The binder covered a patch of short strands and connecting loops toward the C-terminal end of its target, a polymer-forming cytoskeletal protein from Desulfobacterales. The sequence used may be just one domain of that protein.

Target sequence: MDSRQKGLSIIDGGLSIEGTLTVKGTLVIKGDVRGTIDGESLVIAAGGRVRATVRVTEMTVGGEFEGDAAVDRDLVILATGSCAGKVACRMLRMEKGGRLNTEVACNGG

Starting design, a 67-residue minibinder: SNASPVRRETLKDPLGGGDDTIEIEYTEDYATAPLFPGKKLSPERRQRLMQLAARLLREILAEAEEQ

Predicted complex (target, then binder):
Amino acid sequence: MDSRQKGLSIIDGGLSIEGTLTVKGTLVIKGDVRGTIDGESLVIAAGGRVRATVRVTEMTVGGEFEGDAAVDRDLVILATGSCAGKVACRMLRMEKGGRLNTEVACNGG
Amino acid sequence: SNASPVRRETLKDPLGGGDDTIEIEYTEDYATAPLFPGKKLSPERRQRLMQLAARLLREILAEAEEQ
């Protein structure tokens, strides 16, 4: 129903994780993640770094993302964020200073 | 550093949908584009639309003053 029924998961700075992550609710990444992420809401905080194939409903990028992302609804690139690779969404929002580069050759995956 | 009124622009999708347009809402701080209503776009068409939208939003945010 609302955030009280969904979890909040945090990968803090200092963590480096490689693998497959399946998460309900919101996943906040402040650390370093590589691999595959399936979830609902993904937030890459400033300082976070993600190289992954991502399938989520919403994605907010305040840190660095490289890879493939299928975002069912909203993709938000914050002023501190950098997002590169094959990305698709239904609504794109970019803050001034944010970077989104989707013309890069398929070498980041 | 904020507080600009929201502005809107409607841009025609140059990839040829005819009726396809991209409506961009923006301020000096951010820009937003709903990218499509239909679910029947091929993966390649979706990627091209993302590339176009990313370029347009970046240009609008970076350049409002160059013109």

All structures were computed, and every verdict on binding was a prediction drawn from a modelled interface, with nothing measured. The starting design, which had no reliable pose on the target, served as the first lead.

The first mutant combined R58Q and E65A, and the predicted consequence was greatly strengthened binding. A defined complex appeared, in which the binder's helical Gln58 lay against the target's Met94 and hydrogen-bonded to the backbone of Leu100, while Ala65 touched the target's Lys96. A neutral amide may have suited this partly nonpolar site better than a long, charged arginine, though the two mutations were not separated. This mutant became the current lead.

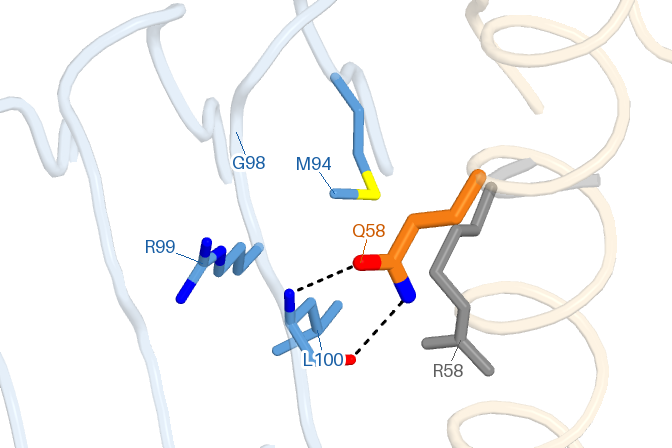
R58Q near the target's Met94 and Leu100, with the old side chain in gray, the new one in orange and target residues in blue. Dashes in these pictures mark polar contacts in a single prediction; only those that persist from model to model count as bonds in the text.

Y30F with A33E amounted to a large loss for predicted binding, and no dependable pose remained. In the binder's third strand, Tyr30 had rested on the target's Arg93 and Glu95, and Ala33 had paired backbone to backbone with Leu92. Removing a hydroxyl from polar surroundings or adding a charge at the strand pairing could each have been responsible.

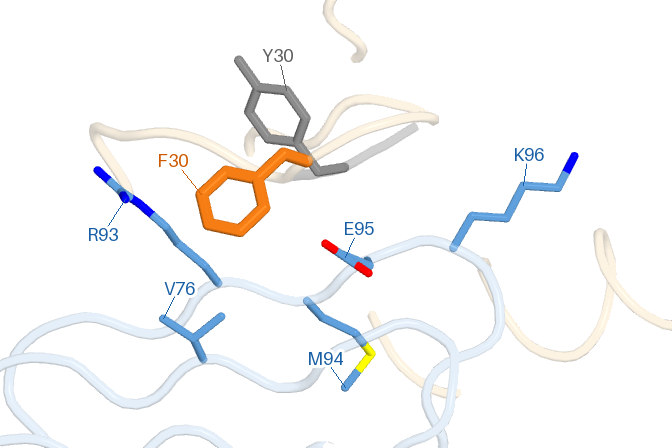
Y30F beside the target's Arg93, Glu95 and Lys96.

After L57I and Q58A, the binder was predicted to hold the target far more loosely than the current lead did. Ile57 still met the target's Leu92 and Met94, but Ala58 lost both the Met94 contact and the hydrogen bond to Leu100. Elsewhere, the binder's Gln47 gained backbone partners in Val87 and Thr102, while its Pro37 and Arg46 lost hydrogen bonds to Arg90 and Cys89. Alanine's short reach was a likely cause of the decline.

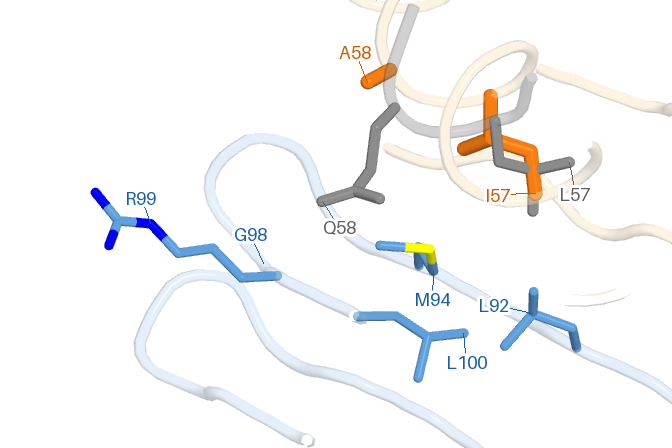
L57I and Q58A with the target's Leu92, Met94 and Leu100.

Had Y30K and T32D been adopted, the target would have been held much more weakly, according to the model, which could no longer place the binder. Tyr30 and Thr32 had both packed against the target's Arg93, with Thr32 also covering Met91. Lysine would bring like charge toward that arginine, and aspartate is a poor strand former and a poor partner for methionine.

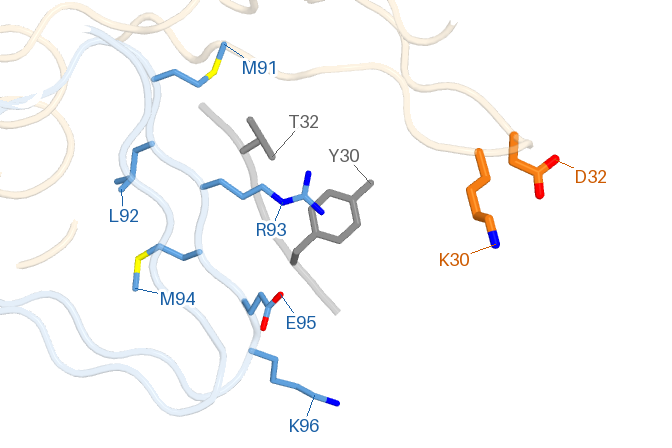
Y30K and T32D, laid onto the earlier design's pose, near the target's Met91, Arg93 and Glu95.

With T32S and L35K in place, predicted binding was far worse and the pose became uncertain. Serine lacked the methyl group that Thr32 could offer to the target's Met91 and Arg93. Leu35, in the same binder strand, had packed on the target's Arg90 and paired with its backbone, so lysine there may have introduced repulsion.

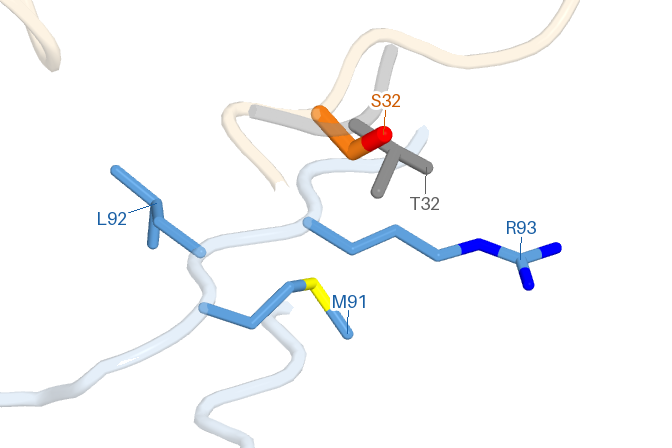
T32S opposite the target's Met91, Leu92 and Arg93.

The next mutant carried E28F, P37K, Q47R and A53M, whose computed consequence was sharply weakened binding, with no settled pose. The binder's loop residue Pro37 had hydrogen-bonded through its backbone to the target's Arg90, and helical Gln47 had lain against Lys86. Both replacements put positive charge beside positive charge, a plausible penalty. Glu28 and Ala53 had only grazed the target's Lys96 and Leu92, and the effect of adding bulk there was unclear.

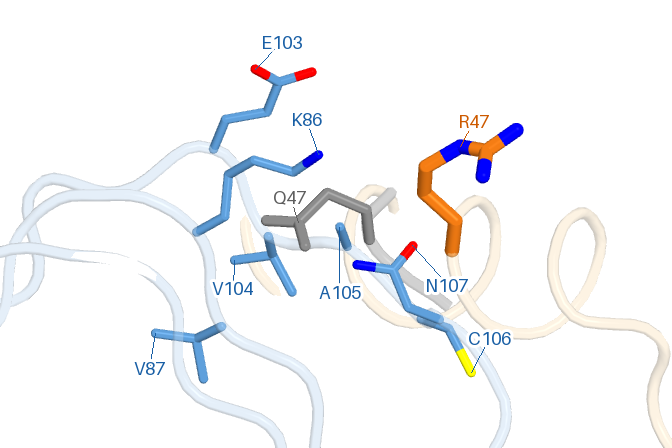
Q47R near the target's Lys86, Val87 and Val104.

The combination of E28Y, A33V, R46Y and Q51L was judged a large loss for predicted binding and yielded no trustworthy complex. In the binder's helix, Arg46 had packed on the target's Ala88 and hydrogen-bonded to the Cys89 backbone, while Gln51 had brushed Thr102, Val104 and Cys106. Tyrosine would remove Arg46's repulsion with nearby Arg90, but could hardly reproduce its bonding geometry. Valine might also have crowded the strand pairing at position 33, and no single culprit emerged.

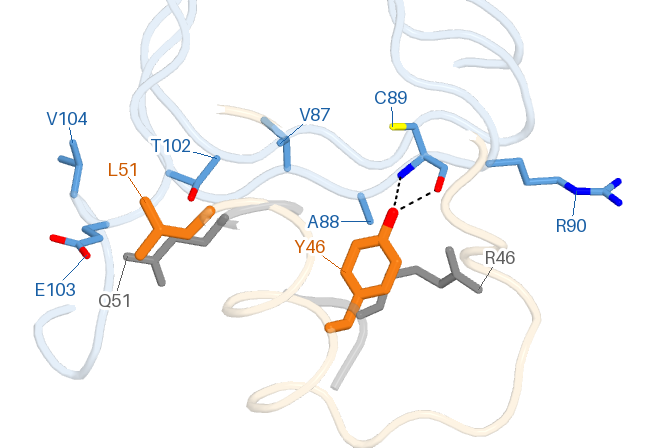
R46Y and Q51L with the target's Ala88, Cys89, Arg90 and Thr102.

After A31W and Q51L, the modelled hold on the target was far looser than the current lead's, and the binder lacked a clear position. Its Ala31 had paired with the backbone of the target's Met94, where a large indole ring might have kept the strands apart. Leucine at position 51 also removed a polar group from near Thr102.

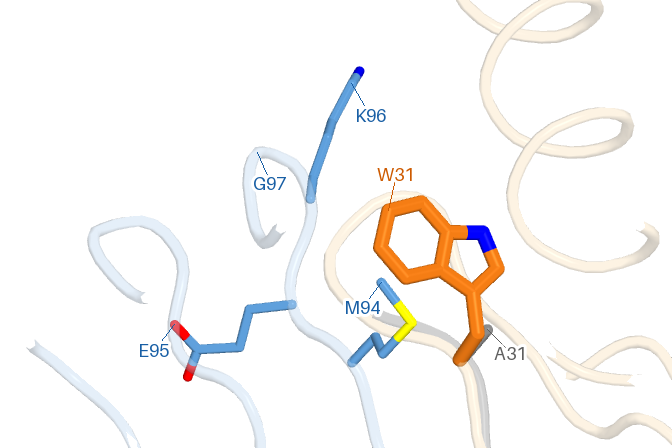
A31W beside the target's Met94, Glu95 and Lys96.

Had A31T and Q58R been adopted, the target would have been held far more weakly in the prediction. Restoring arginine removed the glutamine that had engaged the target's Met94 and Leu100, and, as in the starting design, no reliable pose was found. This supported a role for Gln58, although a branched threonine at the strand pairing with Met94 could also have done harm.

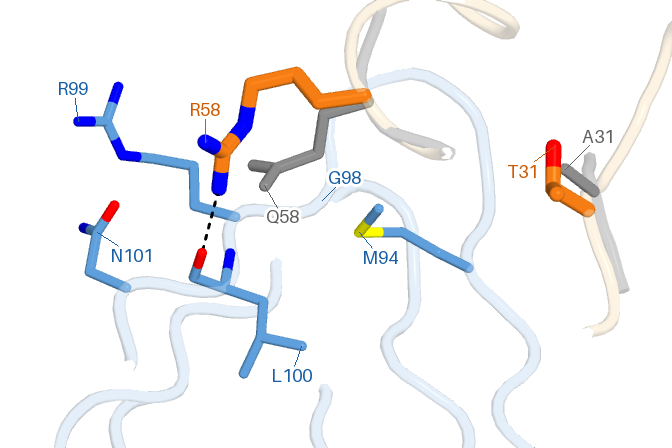
Q58R and A31T with the target's Met94, Gly98 and Leu100.

With D29E and Q47L in place, the binder was expected to bind much worse. Glu29, in a binder loop, kept the backbone pairing with the target's Lys96, and Leu47 still packed on Lys86. Hydrogen bonds from the binder's Pro37 to Arg90 and Arg46 to Cys89 disappeared, but the contacts at the mutated positions did not explain so large a drop.

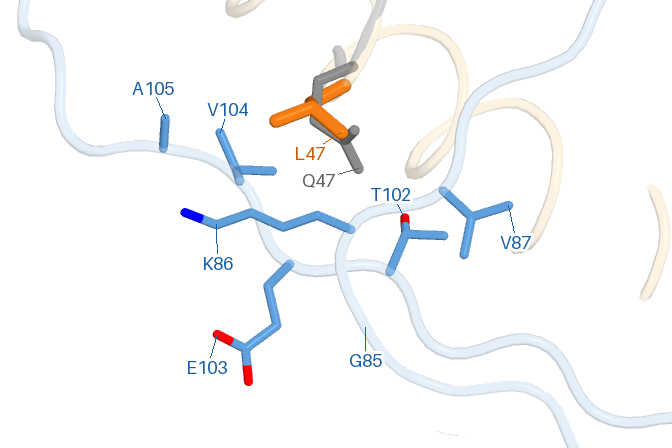
Q47L near the target's Lys86, Val87 and Val104.

The predicted consequence of L35I and R46Q was weakened binding, a plain but less severe decline. Ile35 retained the backbone pairing with the target's Arg90 but no longer packed against it, perhaps because isoleucine branches closer to the main chain. Gln46 stayed on Ala88 and shed the repulsion with Arg90, yet lost the hydrogen bond to Cys89. The binder's Pro37 also let go of Arg90.

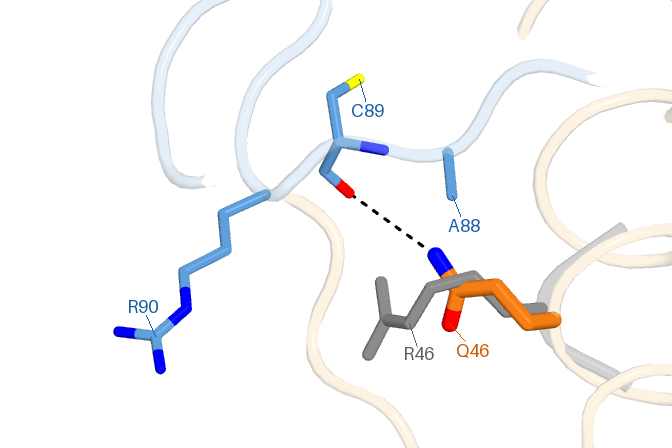
R46Q beside the target's Ala88, Cys89 and Arg90.

Together, P34R, R48K, L57I and Q58A were a large loss for computed binding. Arg34, in the binder's strand, packed on the target's Met91, which proline had scarcely reached, and position 48 remained out of contact. Ile57 kept Leu92 and Met94, but Ala58 only skimmed Met94 and made no bond to Leu100. Pro37 again lost Arg90. Since L57I and Q58A had already fared badly as a pair, they were the likelier cause.

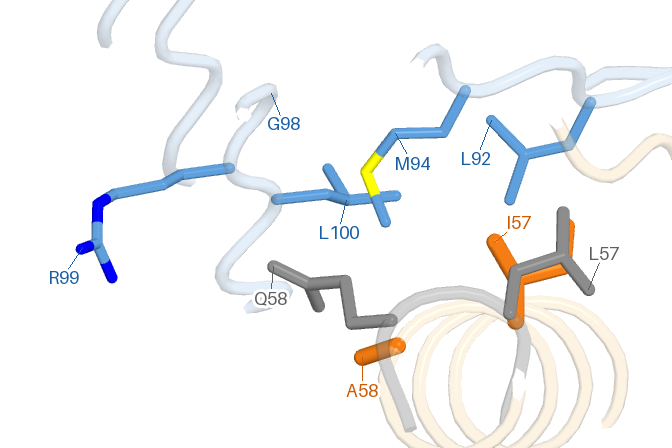
L57I and Q58A facing the target's Leu92, Met94 and Leu100.

After L35P and L57Q, the binder was predicted to grip far more loosely than the current lead, with no convincing pose. Proline lacks a backbone NH and could have disrupted the pairing of position 35 with the target's Arg90. Glutamine at position 57 placed a polar amide where leucine had covered the target's hydrophobic Leu92 and Met94.

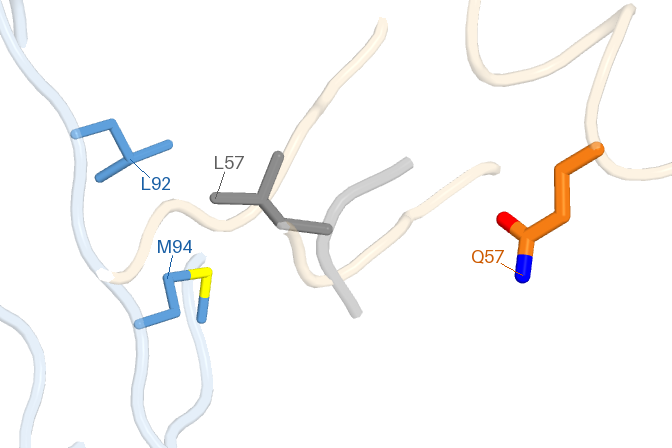
L57Q, laid onto the earlier design's pose, against the target's Leu92 and Met94.

Were P34R and L41A adopted, the model indicated, the target would be held more tightly. Arg34 again packed on the target's Met91, probably through the nonpolar stem of its side chain, and it may have made the strand more regular than proline allowed. Loop position 41 made no lasting target contact with either residue. The gain came although the binder's Tyr30 left Glu95 and its Pro37 and Arg46 lost their hydrogen bonds to Arg90 and Cys89, suggesting that these contacts were dispensable. Both mutations were carried into the new lead.

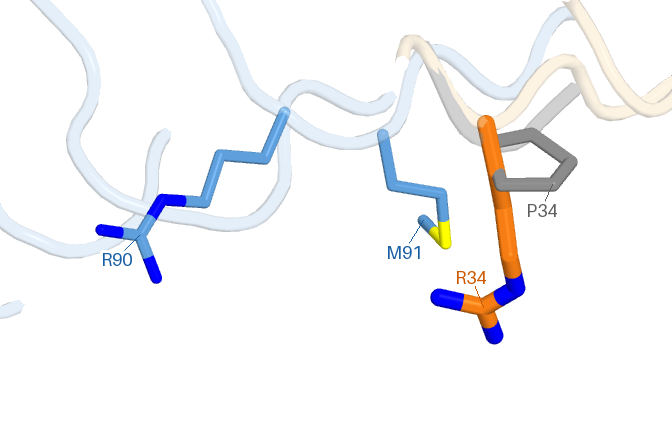
P34R next to the target's Arg90 and Met91.

With I22L, I24L, E28D and K39P in place, the binder was predicted to bind better than the current lead. Positions 22 and 24, in its second strand, and loop position 39 had no persistent target contact, while Asp28 only grazed Lys96, as glutamate had. The new contact lay elsewhere, between the binder's Met50 and the target's Ala88. The benefit may have come indirectly through the binder's own fold, and all four mutations were kept.

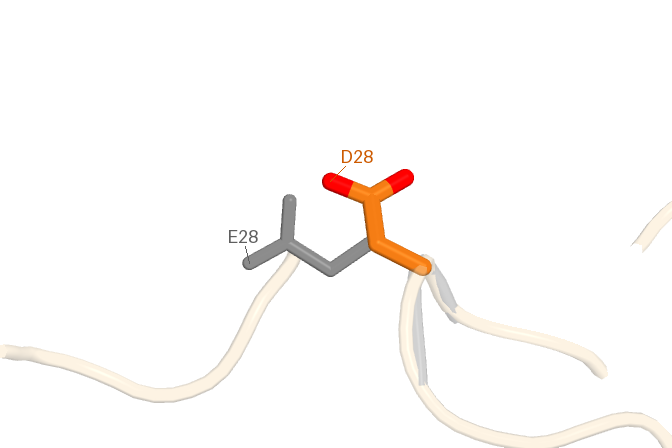
E28D, with no target residue close enough to be drawn.

For M50I, Q58E, L61R and A65V, the computed consequence was greatly weakened binding and loss of a defined pose. All four lay in the binder's helix. Met50 had reached across the target's Val87, Ala88, Cys89 and Leu92, a span that shorter isoleucine might not cover. Glutamate lacked the amide hydrogens with which Gln58 could bond to the Leu100 backbone, and arginine brought positive charge where Leu61 had packed on Met94 and Lys96. Ala65 had been only marginally in touch with Lys96.

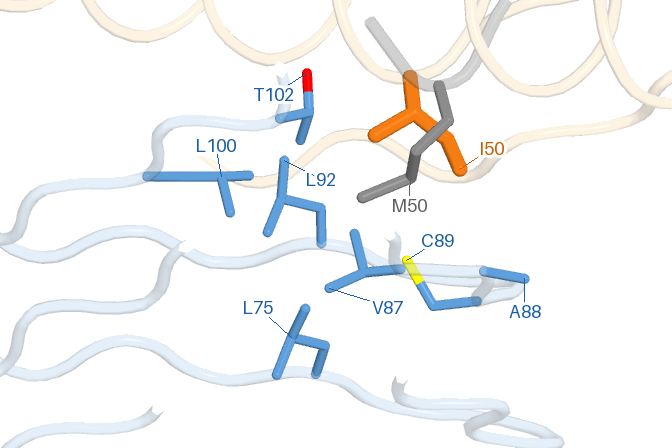
M50I among the target's Val87, Ala88, Cys89 and Leu92.

A31S with Q51H was a large loss for predicted binding, leaving the pose unresolved. In the current lead, Gln51 hydrogen-bonded to the backbone of the target's Thr102, a geometry that histidine might not match. Serine was the third replacement of the binder's Ala31 to accompany a lost pose, so size alone seemed an insufficient explanation, although none had been tested singly.

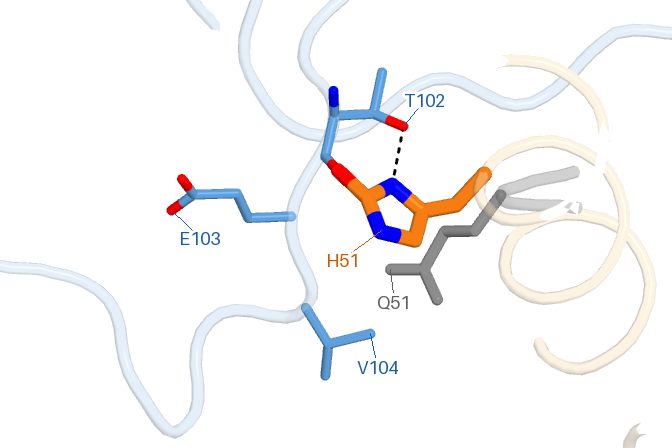
Q51H near the target's Thr102, Glu103 and Val104.

The best design overall therefore carried I22L, I24L, E28D, P34R, K39P, L41A, R58Q and E65A. It was predicted to bind far better than the starting design, through a confidently modelled interface.

Final design: SNASPVRRETLKDPLGGGDDTLELEYTDDYATARLFPGPKASPERRQRLMQLAARLLQEILAEAAEQ

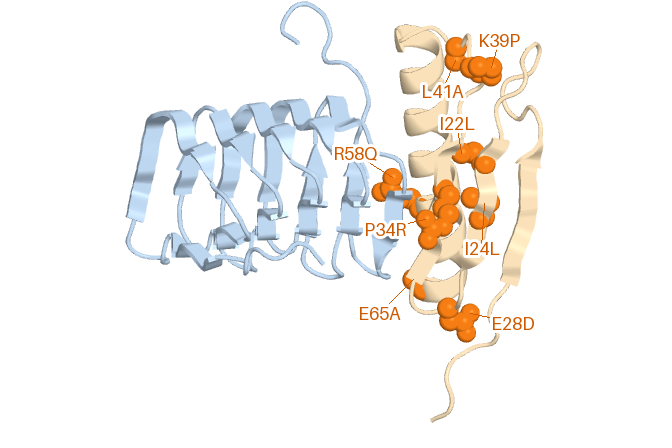
The whole final complex, with the target in pale blue, the binder in pale orange and side chains that differ from the start as orange spheres.

Taken together, the predictions favored a binder that met this target with a strand and a helix. Binder positions 29, 31, 33 and 35 paired with the backbones of the target's Lys96, Met94, Leu92 and Arg90, with alanine preferred at 31 and 33 and leucine at 35. Between them, the binder's Tyr30, Thr32 and Arg34 covered Arg93 and Met91, with Thr32 also hydrogen-bonding to Arg93. The helix supplied nonpolar Met50, Ala54, Leu57 and Leu61 to the patch around the target's Leu92, Met94 and Leu100. Its neutral Gln51 and Gln58 bonded to the backbones of Thr102 and Leu100, and Gln47 rested on Lys86.

The predictions disfavored proline in the pairing strand, replacement of its alanines, polar or charged residues on the helix's nonpolar face, new positive charge at binder positions 30, 35, 37, 47 or 61, and loss of Gln58. Because every mutant changed several residues at once, these preferences remained inferences.